# Recognition of a DUF402 domain by a helical minibinder

The site on this DUF402 domain-containing protein from Microbacterium posed a mixed chemical problem. A binder had to face a cluster of carboxylates, several arginines, and a stretch of sheet where aromatic and aliphatic side chains lay among polar ones.

Target sequence: MMLRPVPGTPVTFRWRKWNGGTHWVHACTYLGSDEHGDWFGQRPGDRSNRPGRDFVATHPCVMLLPPVGEWVLTMNAPPHPTRVYIDIAWDARWDEGGEPTAIDMDLDVVDSATRGIWIDDRDEWEEHRVAYGYPREIVAELEALAVDLETAVTAHRPPFDAPTAAHWLGILASLPAPTAP

Starting binder, 75 residues: QPLSPEERAALRRWLQASGNPEAWDRAKREYRSLVRASGSPEAEAIFYEVDHRAYEAGFDRLSGEAIEYVQRLLQ

The binder met this surface with its second and third helices and the loop that followed. Each variant carried one substitution in the template, the best design up to that point. All structures and effects were computed, and none was confirmed by experiment.

## 1. F59W

F59W yielded a binder predicted to grip the target less firmly than the template. In the binder's loop, phenylalanine had rested against target T82, Y85, V110 and W118. Tryptophan exchanged T82 for D120, and binder K28 lost its salt bridge to target D121. The indole was possibly too bulky for this patch, and F59 was retained.

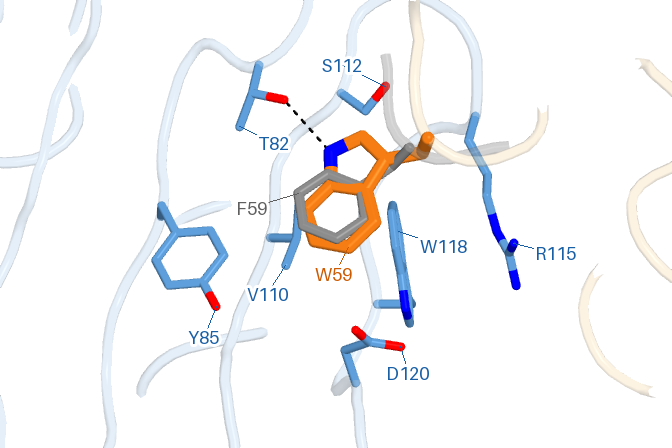
F59W, with the old side chain in gray, the new one in orange, and target residues including T82, Y85, V110, W118 and D120 in blue. In every panel, a dashed line is a polar contact in that particular model; some don't hold up in repeat predictions, and the text doesn't count them.

## 2. Y55K

With Y55K, the predicted outlook for binding was strongly negative. The helix 3 tyrosine had hydrogen-bonded to target N76 and lain against H80, T82 and Y85. Lysine preserved a backbone hydrogen bond to T82 and formed a hydrogen bond to Y85, but these apparently could not replace the ring's packing and the N76 bond.

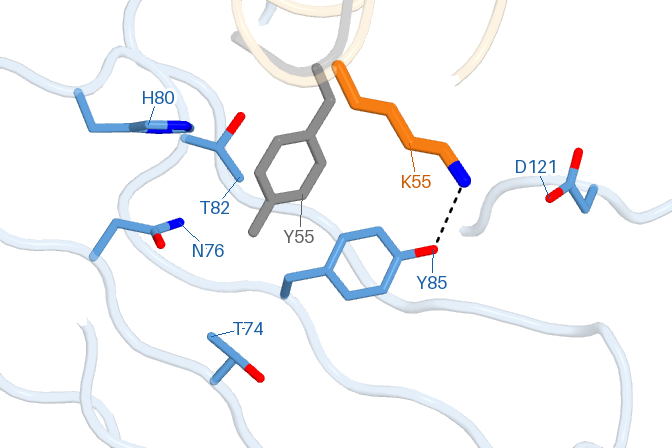
Y55K beside target N76, H80, T82 and Y85.

## 3. R32V

R32V amounted to a large setback in modelled binding. From helix 2, the arginine had formed salt bridges with target D121, D123 and E124. Valine offered neither charge nor reach, which probably explained the loss, although the variant could not be placed reliably on the target.

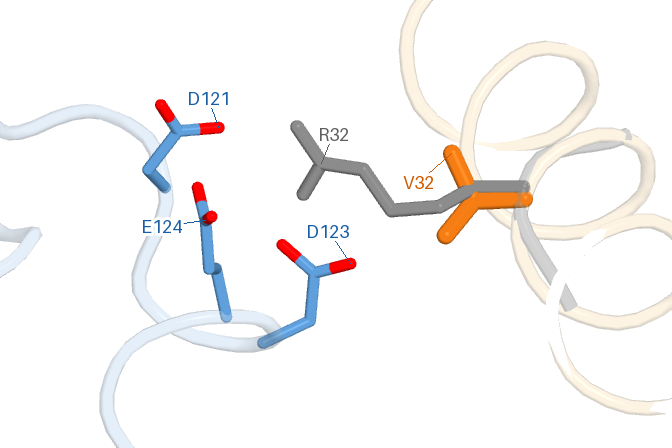
R32V laid onto the template's pose, near target D121, D123 and E124.

## 4. V35A

The predicted effect of V35A on binding was neutral. Neither side chain at this helix 2 position touched the target consistently. Some packing by binder R32, R36 and E49 lapsed at no evident cost, and the template kept valine.

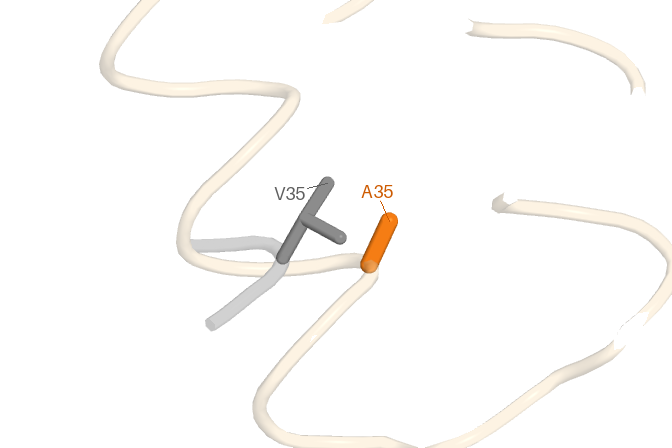
V35A, with no target residue close enough to be drawn.

## 5. A45V

The A45V variant was expected to bind much like the template and was not adopted. Alanine and valine alike only grazed target R53 from helix 3. Nearby, binder Y48 gained a hydrogen bond to target R50, while binder E49 stopped packing against R53.

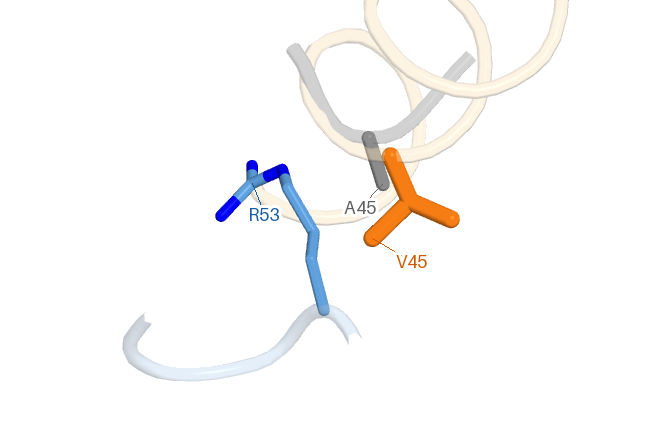
A45V beside target R53.

## 6. G58W

G58W gave a binder predicted to hold the target far less firmly. The loop glycine had made backbone hydrogen bonds to target S112 and T114. So close an approach probably left no room for an indole, but the variant's position was too uncertain to confirm this.

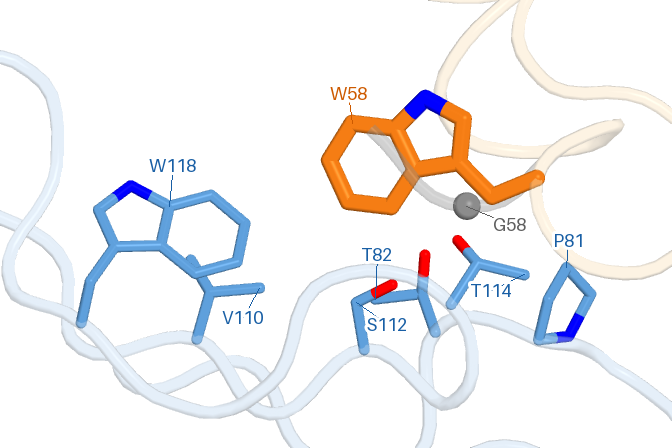
G58W laid onto the template's pose, near target T82, S112 and T114.

## 7. R36Y

For R36Y the computed outlook was positive, and this variant became the template. The helix 2 arginine had packed against target E127 and formed a salt bridge with it. Tyrosine kept the packing and hydrogen-bonded to target E124, suggesting that a ring with a hydroxyl could serve the acidic helix without a charge. Binder E44 also gained a salt bridge and Y48 a hydrogen bond, both to target R50, so the benefit may not have been wholly local.

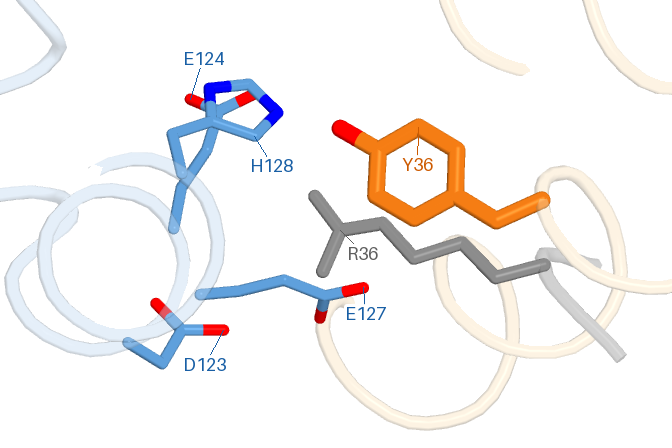
R36Y beside target E124, E127 and H128.

## 8. Y55F

Y55F proved a severe setback for predicted binding. Phenylalanine still lay against target H80, T82 and Y85, but lost all contact with N76 and the backbone hydrogen bond to T82. The binder's loop also gave up contacts, including the bond from G58 to target S112. Since only a hydroxyl had been removed, that group appeared to register both the ring and the neighboring loop.

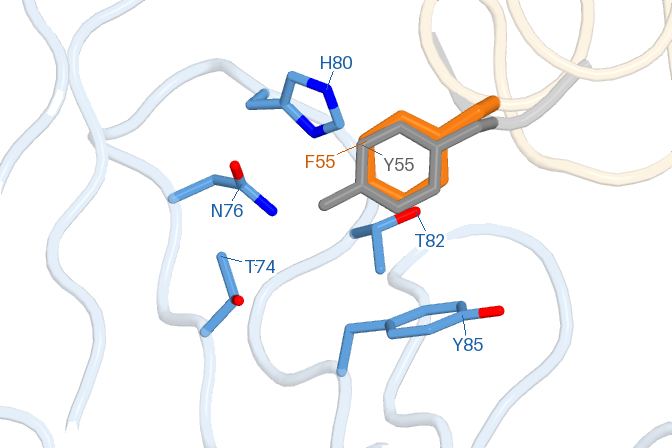
Y55F beside target N76, H80, T82 and Y85.

## 9. F59I

The modelled effect of F59I was favorable, and it joined R36Y in the template. Isoleucine touched the same target residues as phenylalanine: T82, Y85, V110 and W118. The branched side chain may have fitted this largely nonpolar patch better, but the contacts alone did not explain the gain.

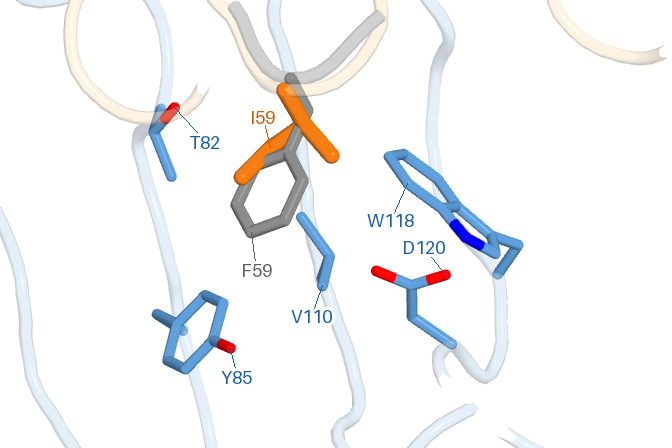
F59I beside target T82, Y85, V110 and W118.

## 10. R29A

With R29A, the binder was predicted to bind more tightly, and this substitution was also carried forward. The helix 2 arginine had lain against target D123 without forming a salt bridge, and alanine maintained that contact. Removing a flexible, unpaired cation may have helped, as may alanine's preference for helices, though the contacts showed neither.

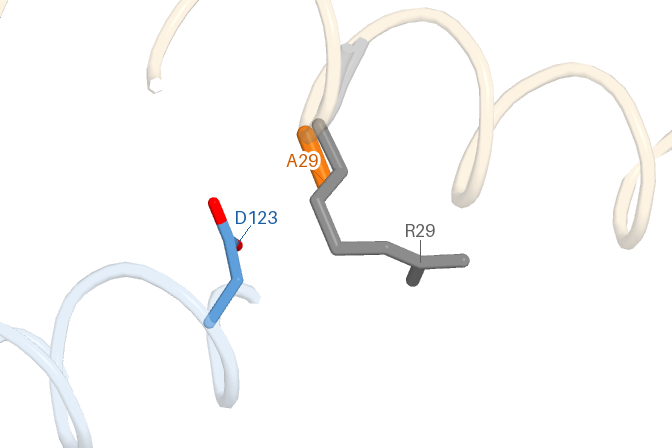
R29A beside target D123.

## 11. I59Y

I59Y yielded a binder predicted to grip about as firmly as the template, so isoleucine stayed. In this comparison, isoleucine contacted target T82, Y85 and W118, whereas tyrosine traded T82 for V110. Binder K28 also gained a salt bridge to target D120. The patch evidently could accommodate a ring, so small size alone did not account for its preferences.

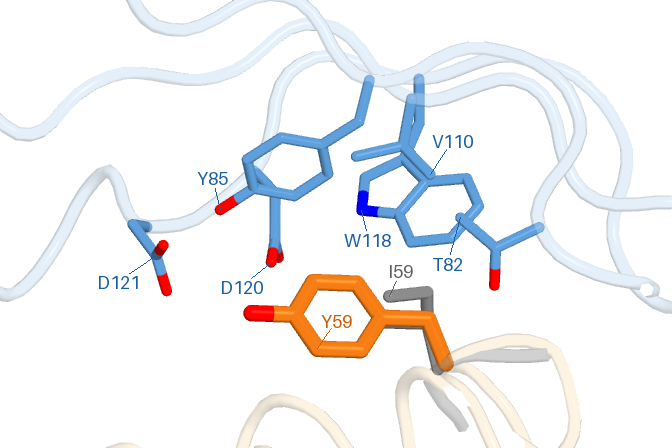
I59Y beside target T82, Y85, V110 and W118.

## 12. H52D

The predicted outlook for H52D was neutral, and histidine was kept. On helix 3, it had rested against target F55, whereas aspartate formed salt bridges with target R50 and R53. Binder K28 paired with target D120, but binder Y48 lost its hydrogen bond to R50. The new ion pairs may merely have offset the interactions surrendered.

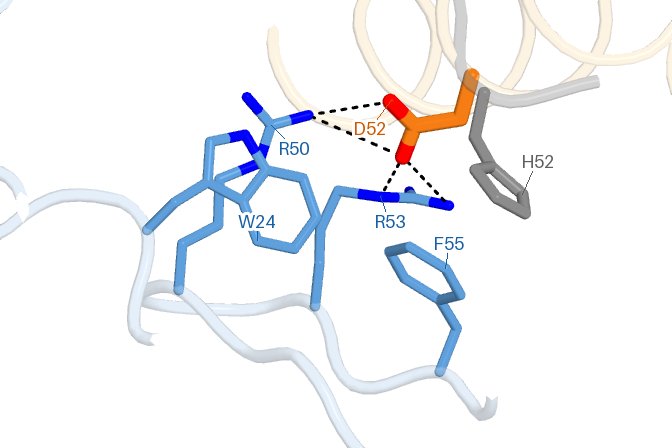
H52D beside target R50, R53 and F55.

## 13. E49D

E49D was a neutral change in the calculations and was set aside. The helix 3 glutamate had formed a salt bridge with target R53, while the shorter aspartate only lay against it. That ion pair seemed to contribute little, as is common where water competes for both charges.

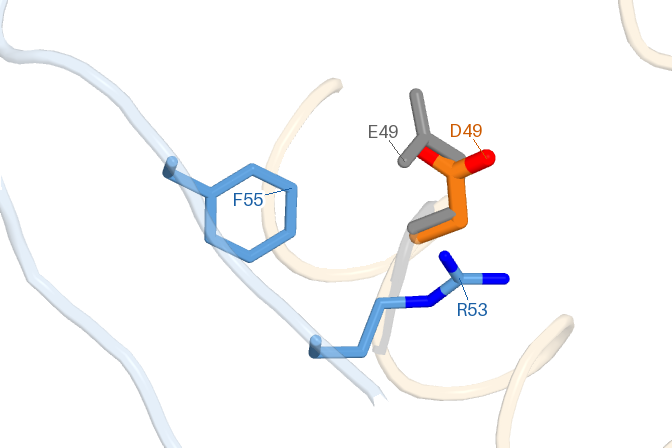
E49D beside target R53 and F55.

## 14. Y48M

Y48M had no clear effect on predicted binding, and tyrosine remained. Methionine reproduced the helix 3 tyrosine's packing against target R50 and R53, without the hydrogen bond to R50. Covering the arginines thus appeared sufficient here.

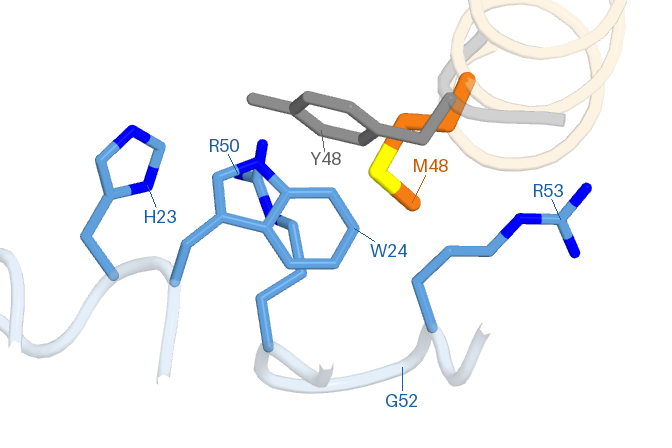
Y48M beside target R50 and R53.

## 15. G58Q

The G58Q variant was expected to bind far more loosely than the template. Glycine had hydrogen-bonded through its backbone to target S112, and with glutamine no dependable binding arrangement emerged. A flexible polar side chain thus fared poorly, as tryptophan had, suggesting that the loop needed glycine's small size or backbone freedom.

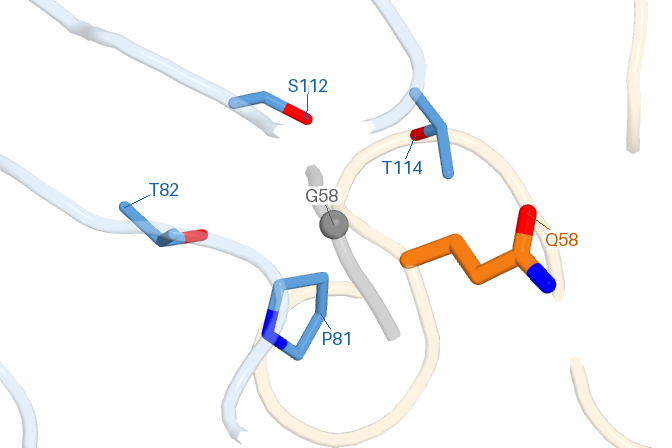
G58Q laid onto the template's pose, near target T82, S112 and T114.

## 16. E56D

E56D produced a binder with much the same predicted grip, and the template was unchanged. At the end of helix 3, aspartate preserved glutamate's hydrogen bond to target H80 but not its packing there, and binder Y48 lost its bond to target R50. Either carboxylate seemed an adequate partner for the histidine.

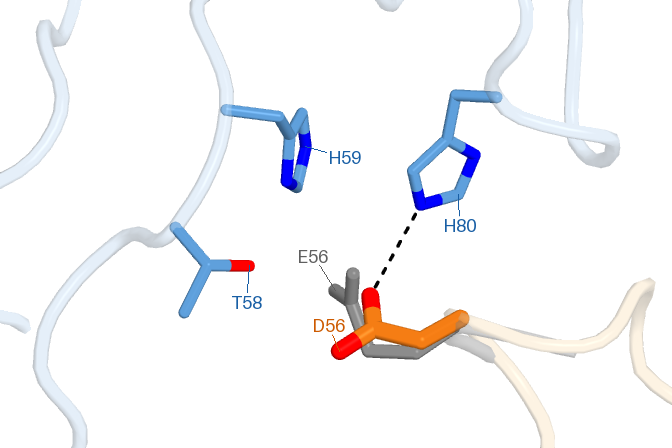
E56D beside target H59 and H80.

## 17. Y55I

Y55I had a strongly negative predicted outlook. Isoleucine retained packing against target T82 and Y85 and the backbone bond to T82, but reached neither N76 nor H80. New contacts from binder K28, Y48 and G58 did not compensate. Like lysine and phenylalanine, it lacked the N76 hydrogen bond, strengthening the inference that this bond mattered.

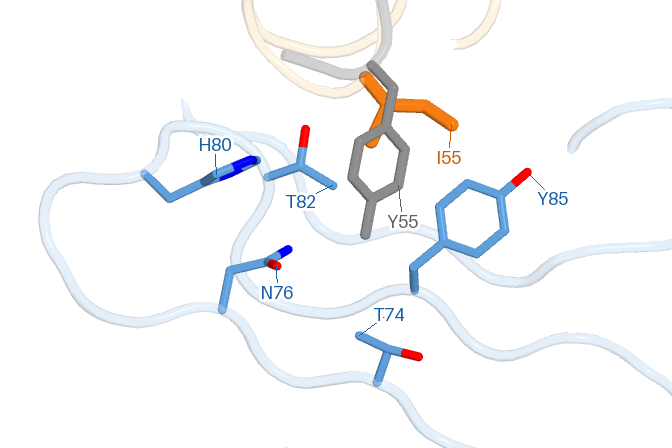
Y55I beside target N76, H80, T82 and Y85.

## 18. R32K

R32K was a major setback in computed binding. Lysine kept the salt bridges to target D121, D123 and E124, but lost arginine's packing against E124, while binder A29 lost contact with target D123. Charge alone was apparently insufficient. The broad, planar guanidinium probably spanned the carboxylates better than a compact ammonium group could.

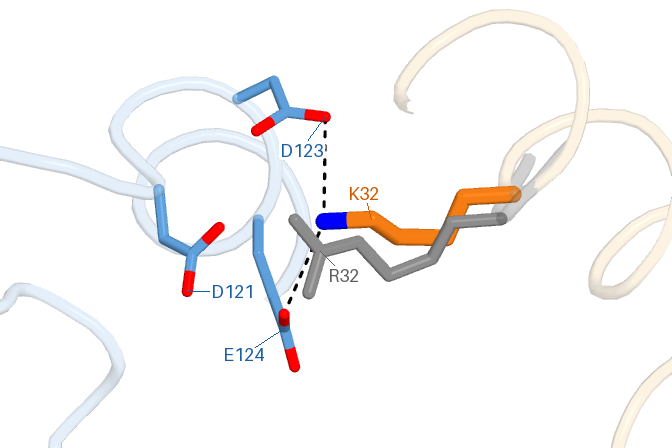
R32K beside target D121, D123 and E124.

## What the target favored

The best design combined R36Y, F59I and R29A. It was predicted to bind far better than the starting binder, with a confidently modelled interface. In that complex, binder Y36 still lay against target E127 but hydrogen-bonded to H128 instead of E124, leaving its polar partner uncertain.

Final binder: QPLSPEERAALRRWLQASGNPEAWDRAKAEYRSLVYASGSPEAEAIFYEVDHRAYEAGIDRLSGEAIEYVQRLLQ

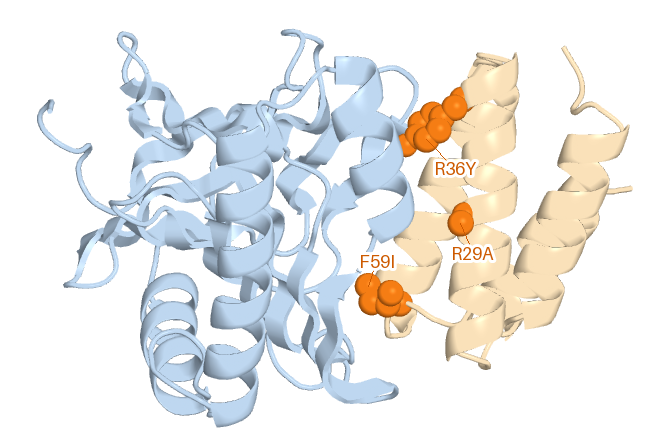
The whole final complex, with the target in pale blue, the binder in pale orange, and side chains that differ from the start as orange spheres.

The predictions favored an interface carried by binder R32, Y55 and G58. Position 32 called for arginine against target D121, D123 and E124. Position 55 called for tyrosine, with its ring against target H80, T82 and Y85 and its hydroxyl reaching N76. Position 58 called for glycine, with its backbone close to target S112. Every replacement tried at these positions was strongly disfavored, even the conservative R32K and Y55F.

Around these anchors, the predictions favored isoleucine or tyrosine at binder position 59, against target Y85 and W118, and argued against tryptophan. Along the target's acidic helix, they preferred tyrosine at binder position 36 and alanine at 29 to arginine, so positive charge was not a general advantage. Binder positions 35, 45, 48, 49, 52 and 56 tolerated the substitutions tried, and extra salt bridges to target R50 and R53 brought no predicted gain on their own.